The target is the Transcription regulator PadR N-terminal domain-containing protein from Thermoprotei.

Target sequence: MRRRKFRETLVVIILSVMAQGETHGYDIIRTIERITLGNVKLSPGTLYPLLFIMRREGLIKVVKIDEAGRKKKVYCLTPKGREYLIKHIPSTIKYLKSLVNFLEDTFNILTAEQS

Starting minibinder: EEFDFLSPEGQKLLEEDPEEFLKKFGEAGDDEFAGYMEELIEGLNDPEKAEEKAEIIIEMAELIADFDPKFAKLLMKAVKKMMEKQ

Predicted structure:
């Protein structure tokens, strides 16, 4: 299903944020907002169910609870999570590149008409 | 240790106290998610808001169903039981 590929892409991106360092949910939301140039701000109702699934699948684990201020779980990838990323990043890149290429082709058509 | 929602204990909790089942799901995340779920649960107990808040939790279950259909069914069942209490 089309929504399923989008969700799978989101999982790969979230795991990739964790691959760059230990993090908690707020940091994941901020990082995704930043790398999407302010266009994607995940709701808690999207992020935390995915984190719950990733923990149950053994892709991530809680390494500590940061109690400075409000309690926050700090997550990291497991070896299984790293294997998942290595396996799935290439197809995710291919999927995203196909969309970028289509948009670039469209833009080139439209701007060639103007020149 | 993490609460096991699929265990016999988790399923018994769902049957006996679906509100607490949903609260524990919120507590499995950060305090932010716990607060988010508590607001949804409060809305499920309000006849004017119940359908709207149920849809939000059902959307969470649909997201989860792509990866863990058994847990998704438990969430949907919890919502159904909360709506039947209305």
């Amino acid at each position: 299903m089309r929504r399923r590929k989008f969700r799978e892409t989101l999982v790969v991106i979230i795991l990739s944020v964790m691959a760059q360092g230990e993090t908690h949910g707020y940091d994941i939301i901020r990082t995704i907002e930043r790398i999407t140039l302010g266009n994607v701000k995940l709701s808690p109702g999207t992020l935390y169910p995915l984190l719950f699934i990733m923990r149950r699948e053994g892709l991530i684990k809680v390494v500590k609870i940061d109690e400075a201020g409000r309690k926050k779980k700090v997550y990291c990838l497991t070896p299984k999570g790293r294997e998942y990323l290595i396996k799935h990043i290439p197809s995710t890149i291919k999927y995203l590149k196909s969309l970028v290429n289509f948009l670039e082709d469209t833009f080139n058509i439209l701007t060639a008409e103007q020149s | 240790e993490e609460f096991d929602f699929l265990s016999p204990e988790g399923q018994k909790l769902l049957e006996e106290d679906p509100e607490e089942f949903l609260k524990k799901f919120g507590e499995a995340g950060d305090d932010e998610f716990a607060g988010y779920m508590e607001e949804l649960i409060e809305g499920l107990n309000d006849p004017e808001k119940a359908e709207e808040k149920a849809e939000i939790i059902i959307e969470m279950a649909e997201l989860i169903a792509d990866f863990d259909p058994k847990f998704a069914k438990l969430l949907m069942k919890a919502v159904k039981k909360m709506m039947e209490k209305q």

Every structure and binding outcome described here is a computational prediction, not a measurement.

The first step changes the binder's E to T at position 2 and L to M at position 63. It is predicted to be neutral, so the starting design remains the running best. T2 gives up a salt bridge to target R55, while M63, in helix 4, keeps target T46 and L50 and trades R7 for P49.

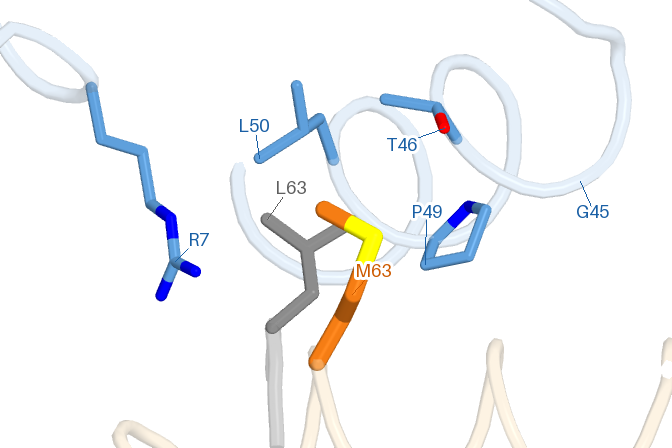
L to M at position 63, with the old side chain gray, the new one orange, and target residues including R7, T46 and P49 blue. These views use one predicted model apiece and draw its polar contacts as dashes; the text goes by what most predictions agree on, which may be fewer bonds.

With F to W at position 25 and M to H at position 60, the design is predicted to bind far worse. W25, in helix 2, loses target F52. H60 hydrogen-bonds to the backbone of target G45 but leaves P49, suggesting that the polar contact cannot replace the lost hydrophobic packing.

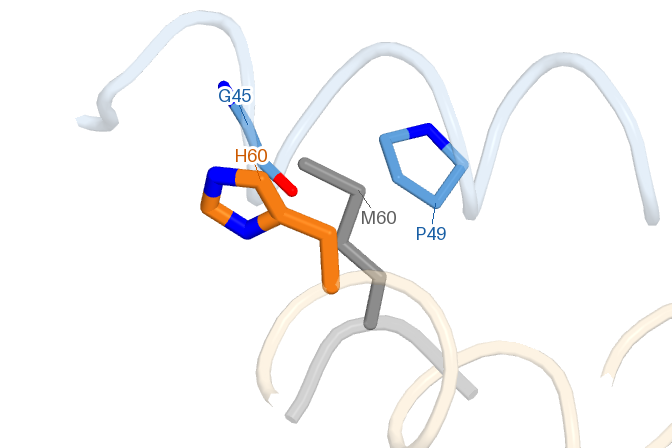
M to H at position 60, beside target G45 and P49.

Next come L to K at position 14, A to S at position 28 and G to I at position 29. The predicted effect is strongly negative. Position 14 stays off the interface and S28 loses a backbone bond to target K73. I29 gains packing against target Y48 and F52, but binder D30 loses its hydrogen bond to Y48, so the added bulk may disturb this loop.

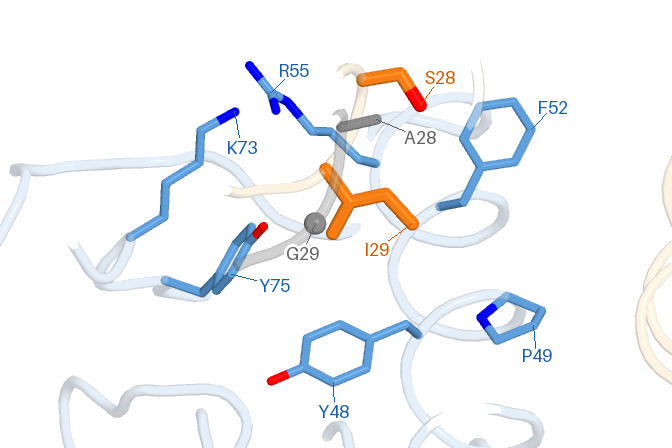
G to I at position 29 and A to S at position 28, near target Y48, F52 and K73.

Changing D to Y at position 31, F to S at position 33 and I to L at position 64 is predicted to be highly deleterious. No reliable binding arrangement emerges. Removing the ring that lies against target P44, Y48 and P49 is one plausible cause.

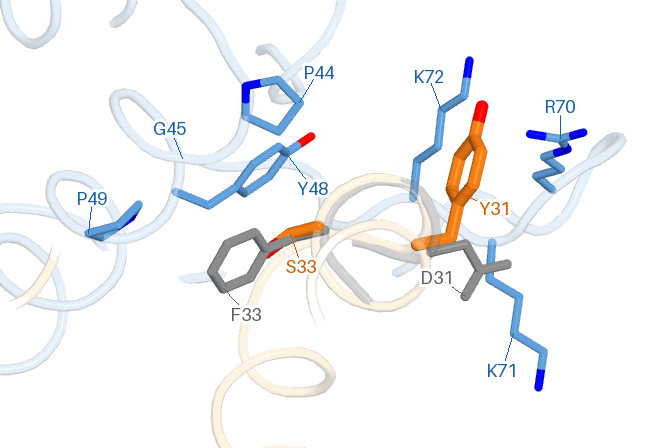
D to Y at position 31 and F to S at position 33, overlaid on the earlier pose near target Y48 and K71.

A to S at position 28 with F to L at position 67 is predicted to be beneficial, and becomes the running best. S28 keeps target F52 and R55 but loses K73. L67, in helix 4, stays against target I53 and exchanges V11 for R7. These contacts do not clearly explain the gain.

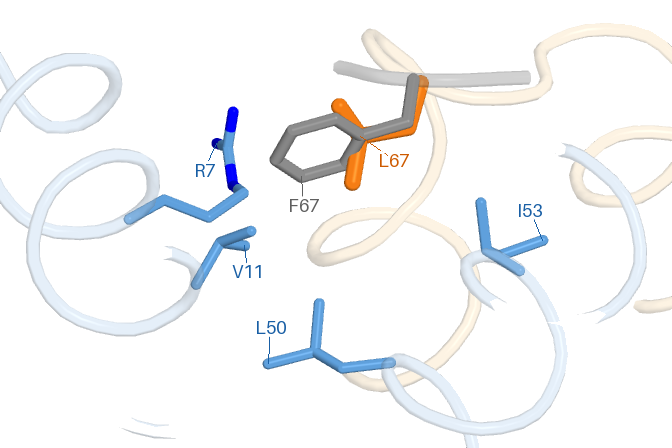
F to L at position 67, among target R7, V11 and I53.

The predicted effect of E to L at position 32, E to Y at position 62 and I to F at position 64 is negative. L32 adds target Y26 and Y48, F64 adds target F52, and Y62 finds no lasting partner. The extra packing may come at its neighbours' expense, since binder D30 loses its bond to the backbone of target K73.

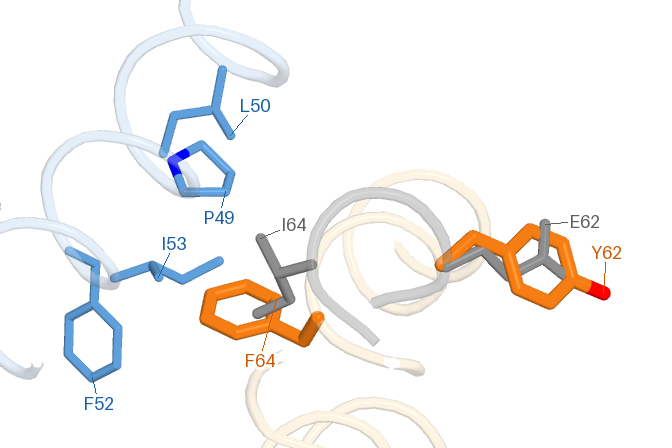
I to F at position 64 and E to Y at position 62, with target P49, F52 and I53.

A design carrying D to I at position 30, D to Q at position 31 and I to G at position 64 is predicted to bind much worse. Its placement is uncertain. Isoleucine cannot reproduce the aspartate's hydrogen bond to target Y48, and glycine offers no side chain to target P49 and I53, so either could contribute.

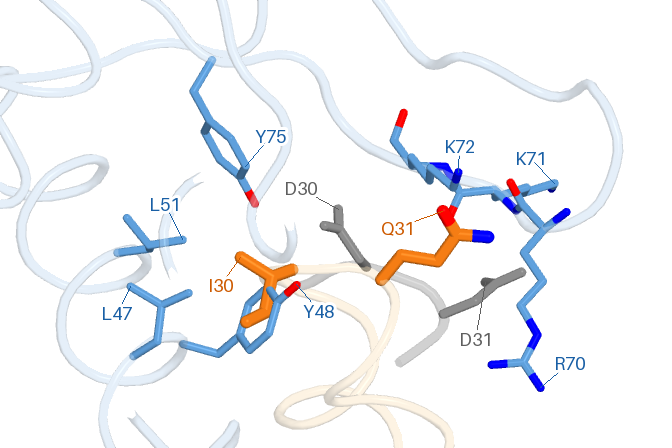
D to I at position 30 and D to Q at position 31, overlaid on the earlier pose near target Y48 and K71.

S to V at position 28 and L to F at position 75 are together predicted to be strongly deleterious. V28 still touches target F52, but its backbone hydrogen bond moves from target R55 to K73. Position 75, in helix 5, makes no stable target contact, so any harm there would probably come through the binder's fold.

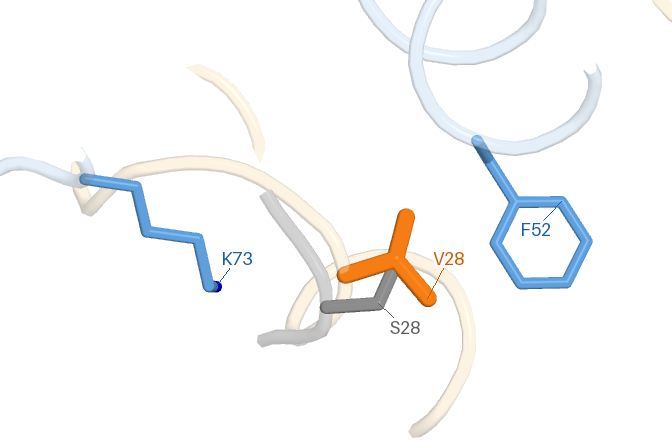
S to V at position 28, beside target F52 and K73.

In helix 3, E to D at position 32 and Y to H at position 36 have a negative predicted effect. D32 leaves target P44 for a salt bridge with R70, and H36 keeps target P44 but loses G45. Covering this proline and glycine seems to matter more than the new charge pair.

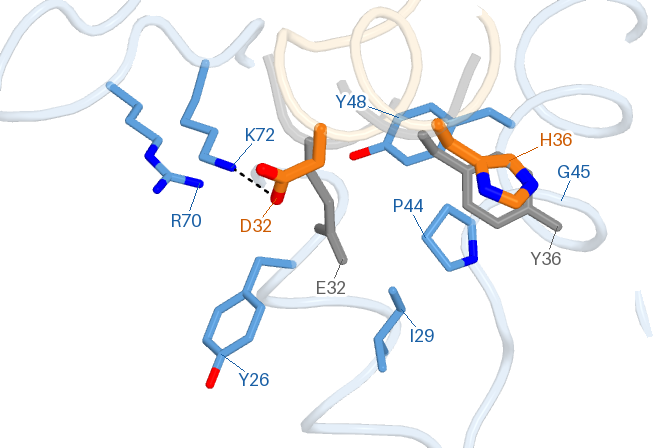
E to D at position 32 and Y to H at position 36, near target P44, G45 and R70.

After Y to L at position 36 and I to M at position 64, the design is predicted to bind worse. M64 adds target F52, but L36 only grazes target P44 and G45, and binder F33 and M60 also lose contacts there. This again suggests that the patch needs covering.

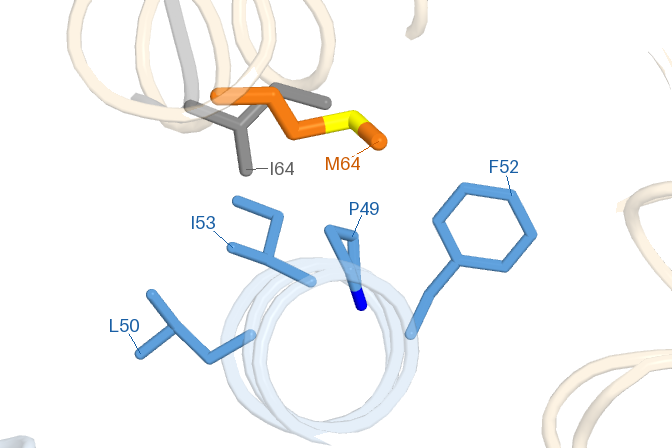
I to M at position 64, among target P49, F52 and I53.

The next step combines E to F at position 27, S to K at position 28 and D to E at position 30, with a sharply negative predicted effect. The complex is too uncertain to read. Lysine may be repelled by target R55 and K73, and glutamate may be too long to preserve the aspartate's bonds.

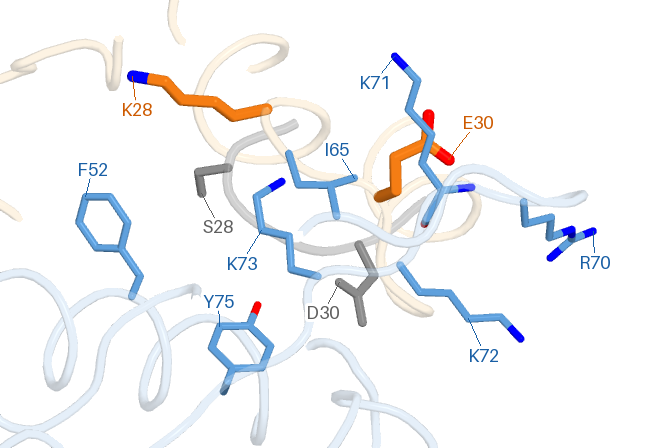
D to E at position 30 and S to K at position 28, overlaid on the earlier pose near target F52 and K73.

With S to Q at position 28 and L to E at both positions 63 and 67, predicted binding is far worse. Q28 keeps the serine's contacts. E63 forms a salt bridge with target R7 but loses T46 and L50, while E67 sits near the like charge of target E57. Acids appear ill suited to this largely hydrophobic surface.

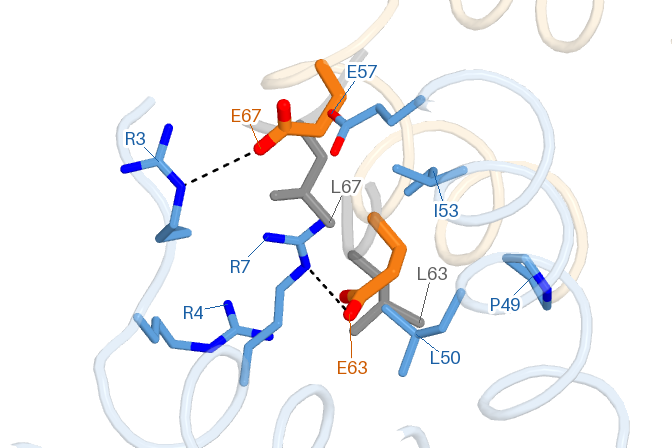
L to E at positions 63 and 67, near target R7, I53 and E57.

E to D at position 2 and D to E at position 31 are predicted to be neutral together, leaving the running best unchanged. D2 preserves the salt bridge to target R55. E31 loses the hydrogen bonds to target K71, which suggests that they are dispensable.

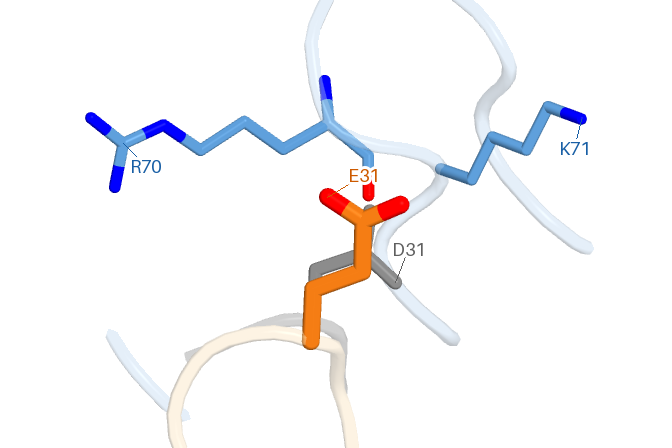
D to E at position 31, beside target R70 and K71.

Pairing D to R at position 30 with D to E at position 66 is predicted to be severely deleterious. The binder has no dependable placement. Arginine would bring positive charge near target K72 and K73, though lengthening the acid that pairs with target R7 could also contribute.

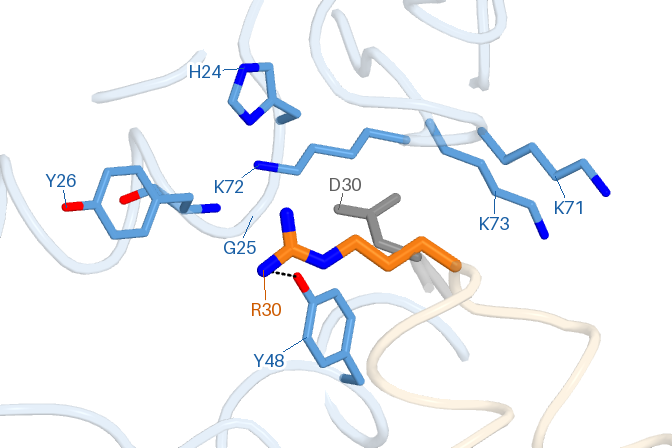
D to R at position 30, overlaid on the earlier pose near target Y48, K72 and K73.

With L to A at position 14, E to G at position 32 and L to Y at position 67, the design is predicted to bind better and becomes the running best. A14 is off the interface, G32 gives up target P44, and Y67 keeps target R7 and I53. Binder D30 gains contacts with target Y75, and binder D31 forms a backbone bond with target K73. Glycine may let this segment settle differently, but its effect is not isolated.

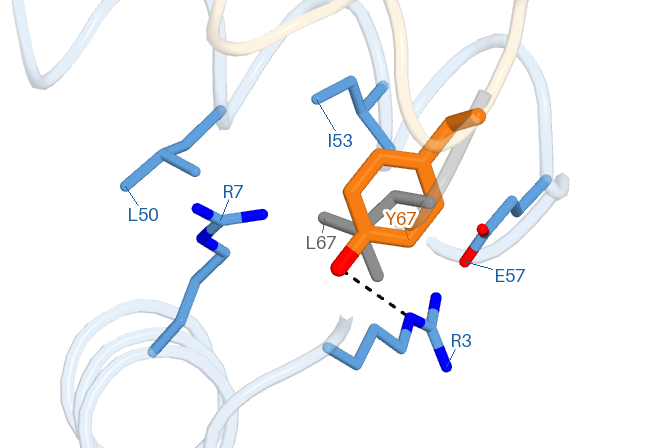
L to Y at position 67, among target R7, I53 and E57.

For E to Y at position 2, S to E at position 28 and D to I at position 30, the predicted effect is strongly negative. No trustworthy pose results. Likely costs include the salt bridge to target R55 and the aspartate's hydrogen bonds to target G25 and Y48.

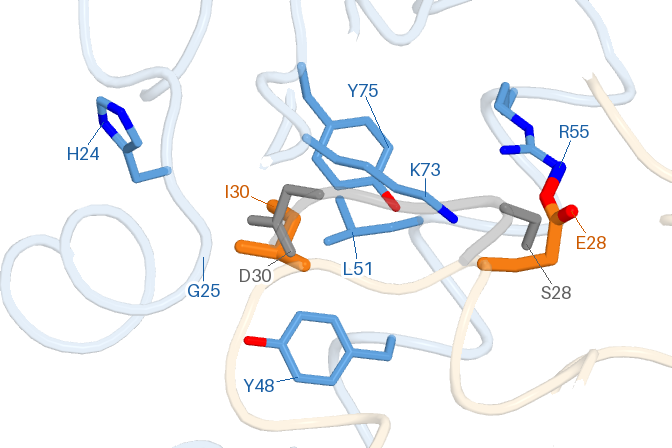
D to I at position 30 and S to E at position 28, near target G25, Y48 and R55.

Changing F to D at position 25, E to L at position 27 and F to H at position 71 gives a design predicted to bind much worse. Its contacts cannot be assigned with confidence. Both phenylalanines rest against target F52 in the running best, so polar replacements probably weaken that cluster.

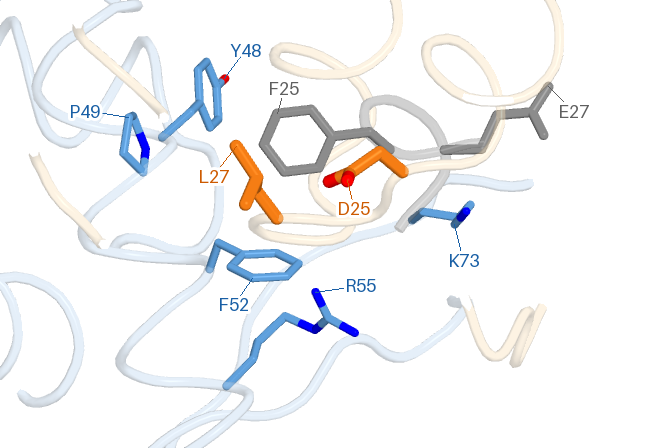
E to L at position 27 and F to D at position 25, overlaid on the earlier pose near target F52 and K73.

The overall best design carries L to A at position 14, A to S at position 28, E to G at position 32 and F to Y at position 67. It is predicted to bind far better than the start, with a confidently modelled interface.

Final sequence: EEFDFLSPEGQKLAEEDPEEFLKKFGESGDDGFAGYMEELIEGLNDPEKAEEKAEIIIEMAELIADYDPKFAKLLMKAVKKMMEKQ

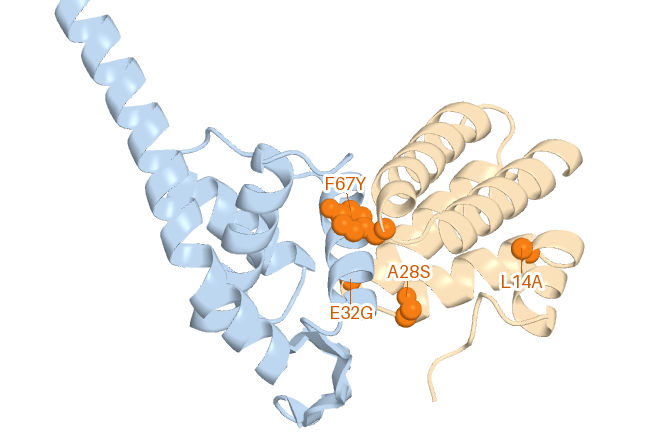
The final complex, with the target pale blue, the binder pale orange, and side chains that differ from the start as orange spheres.

The predictions favor hydrophobic cover for target P49, F52 and I53, supplied by binder F25, M60, L63, I64, Y67 and F71. They also favor aromatic rings at binder positions 33 and 36, against target Y48 and the P44 and G45 patch respectively. In the binder's loop, D30 hydrogen-bonds to target G25, Y48 and Y75, with small residues nearby at positions 28, 29 and 32. Binder acids complete the interface, with position 2 facing target R55, position 66 facing R2 and R7, and position 68 facing R56.

The predictions disfavor replacing binder D30, adding bulk at positions 28 and 29, shrinking Y36, and putting charged residues or histidine in the hydrophobic face. Because every step combines changes, these preferences for individual positions remain inferences.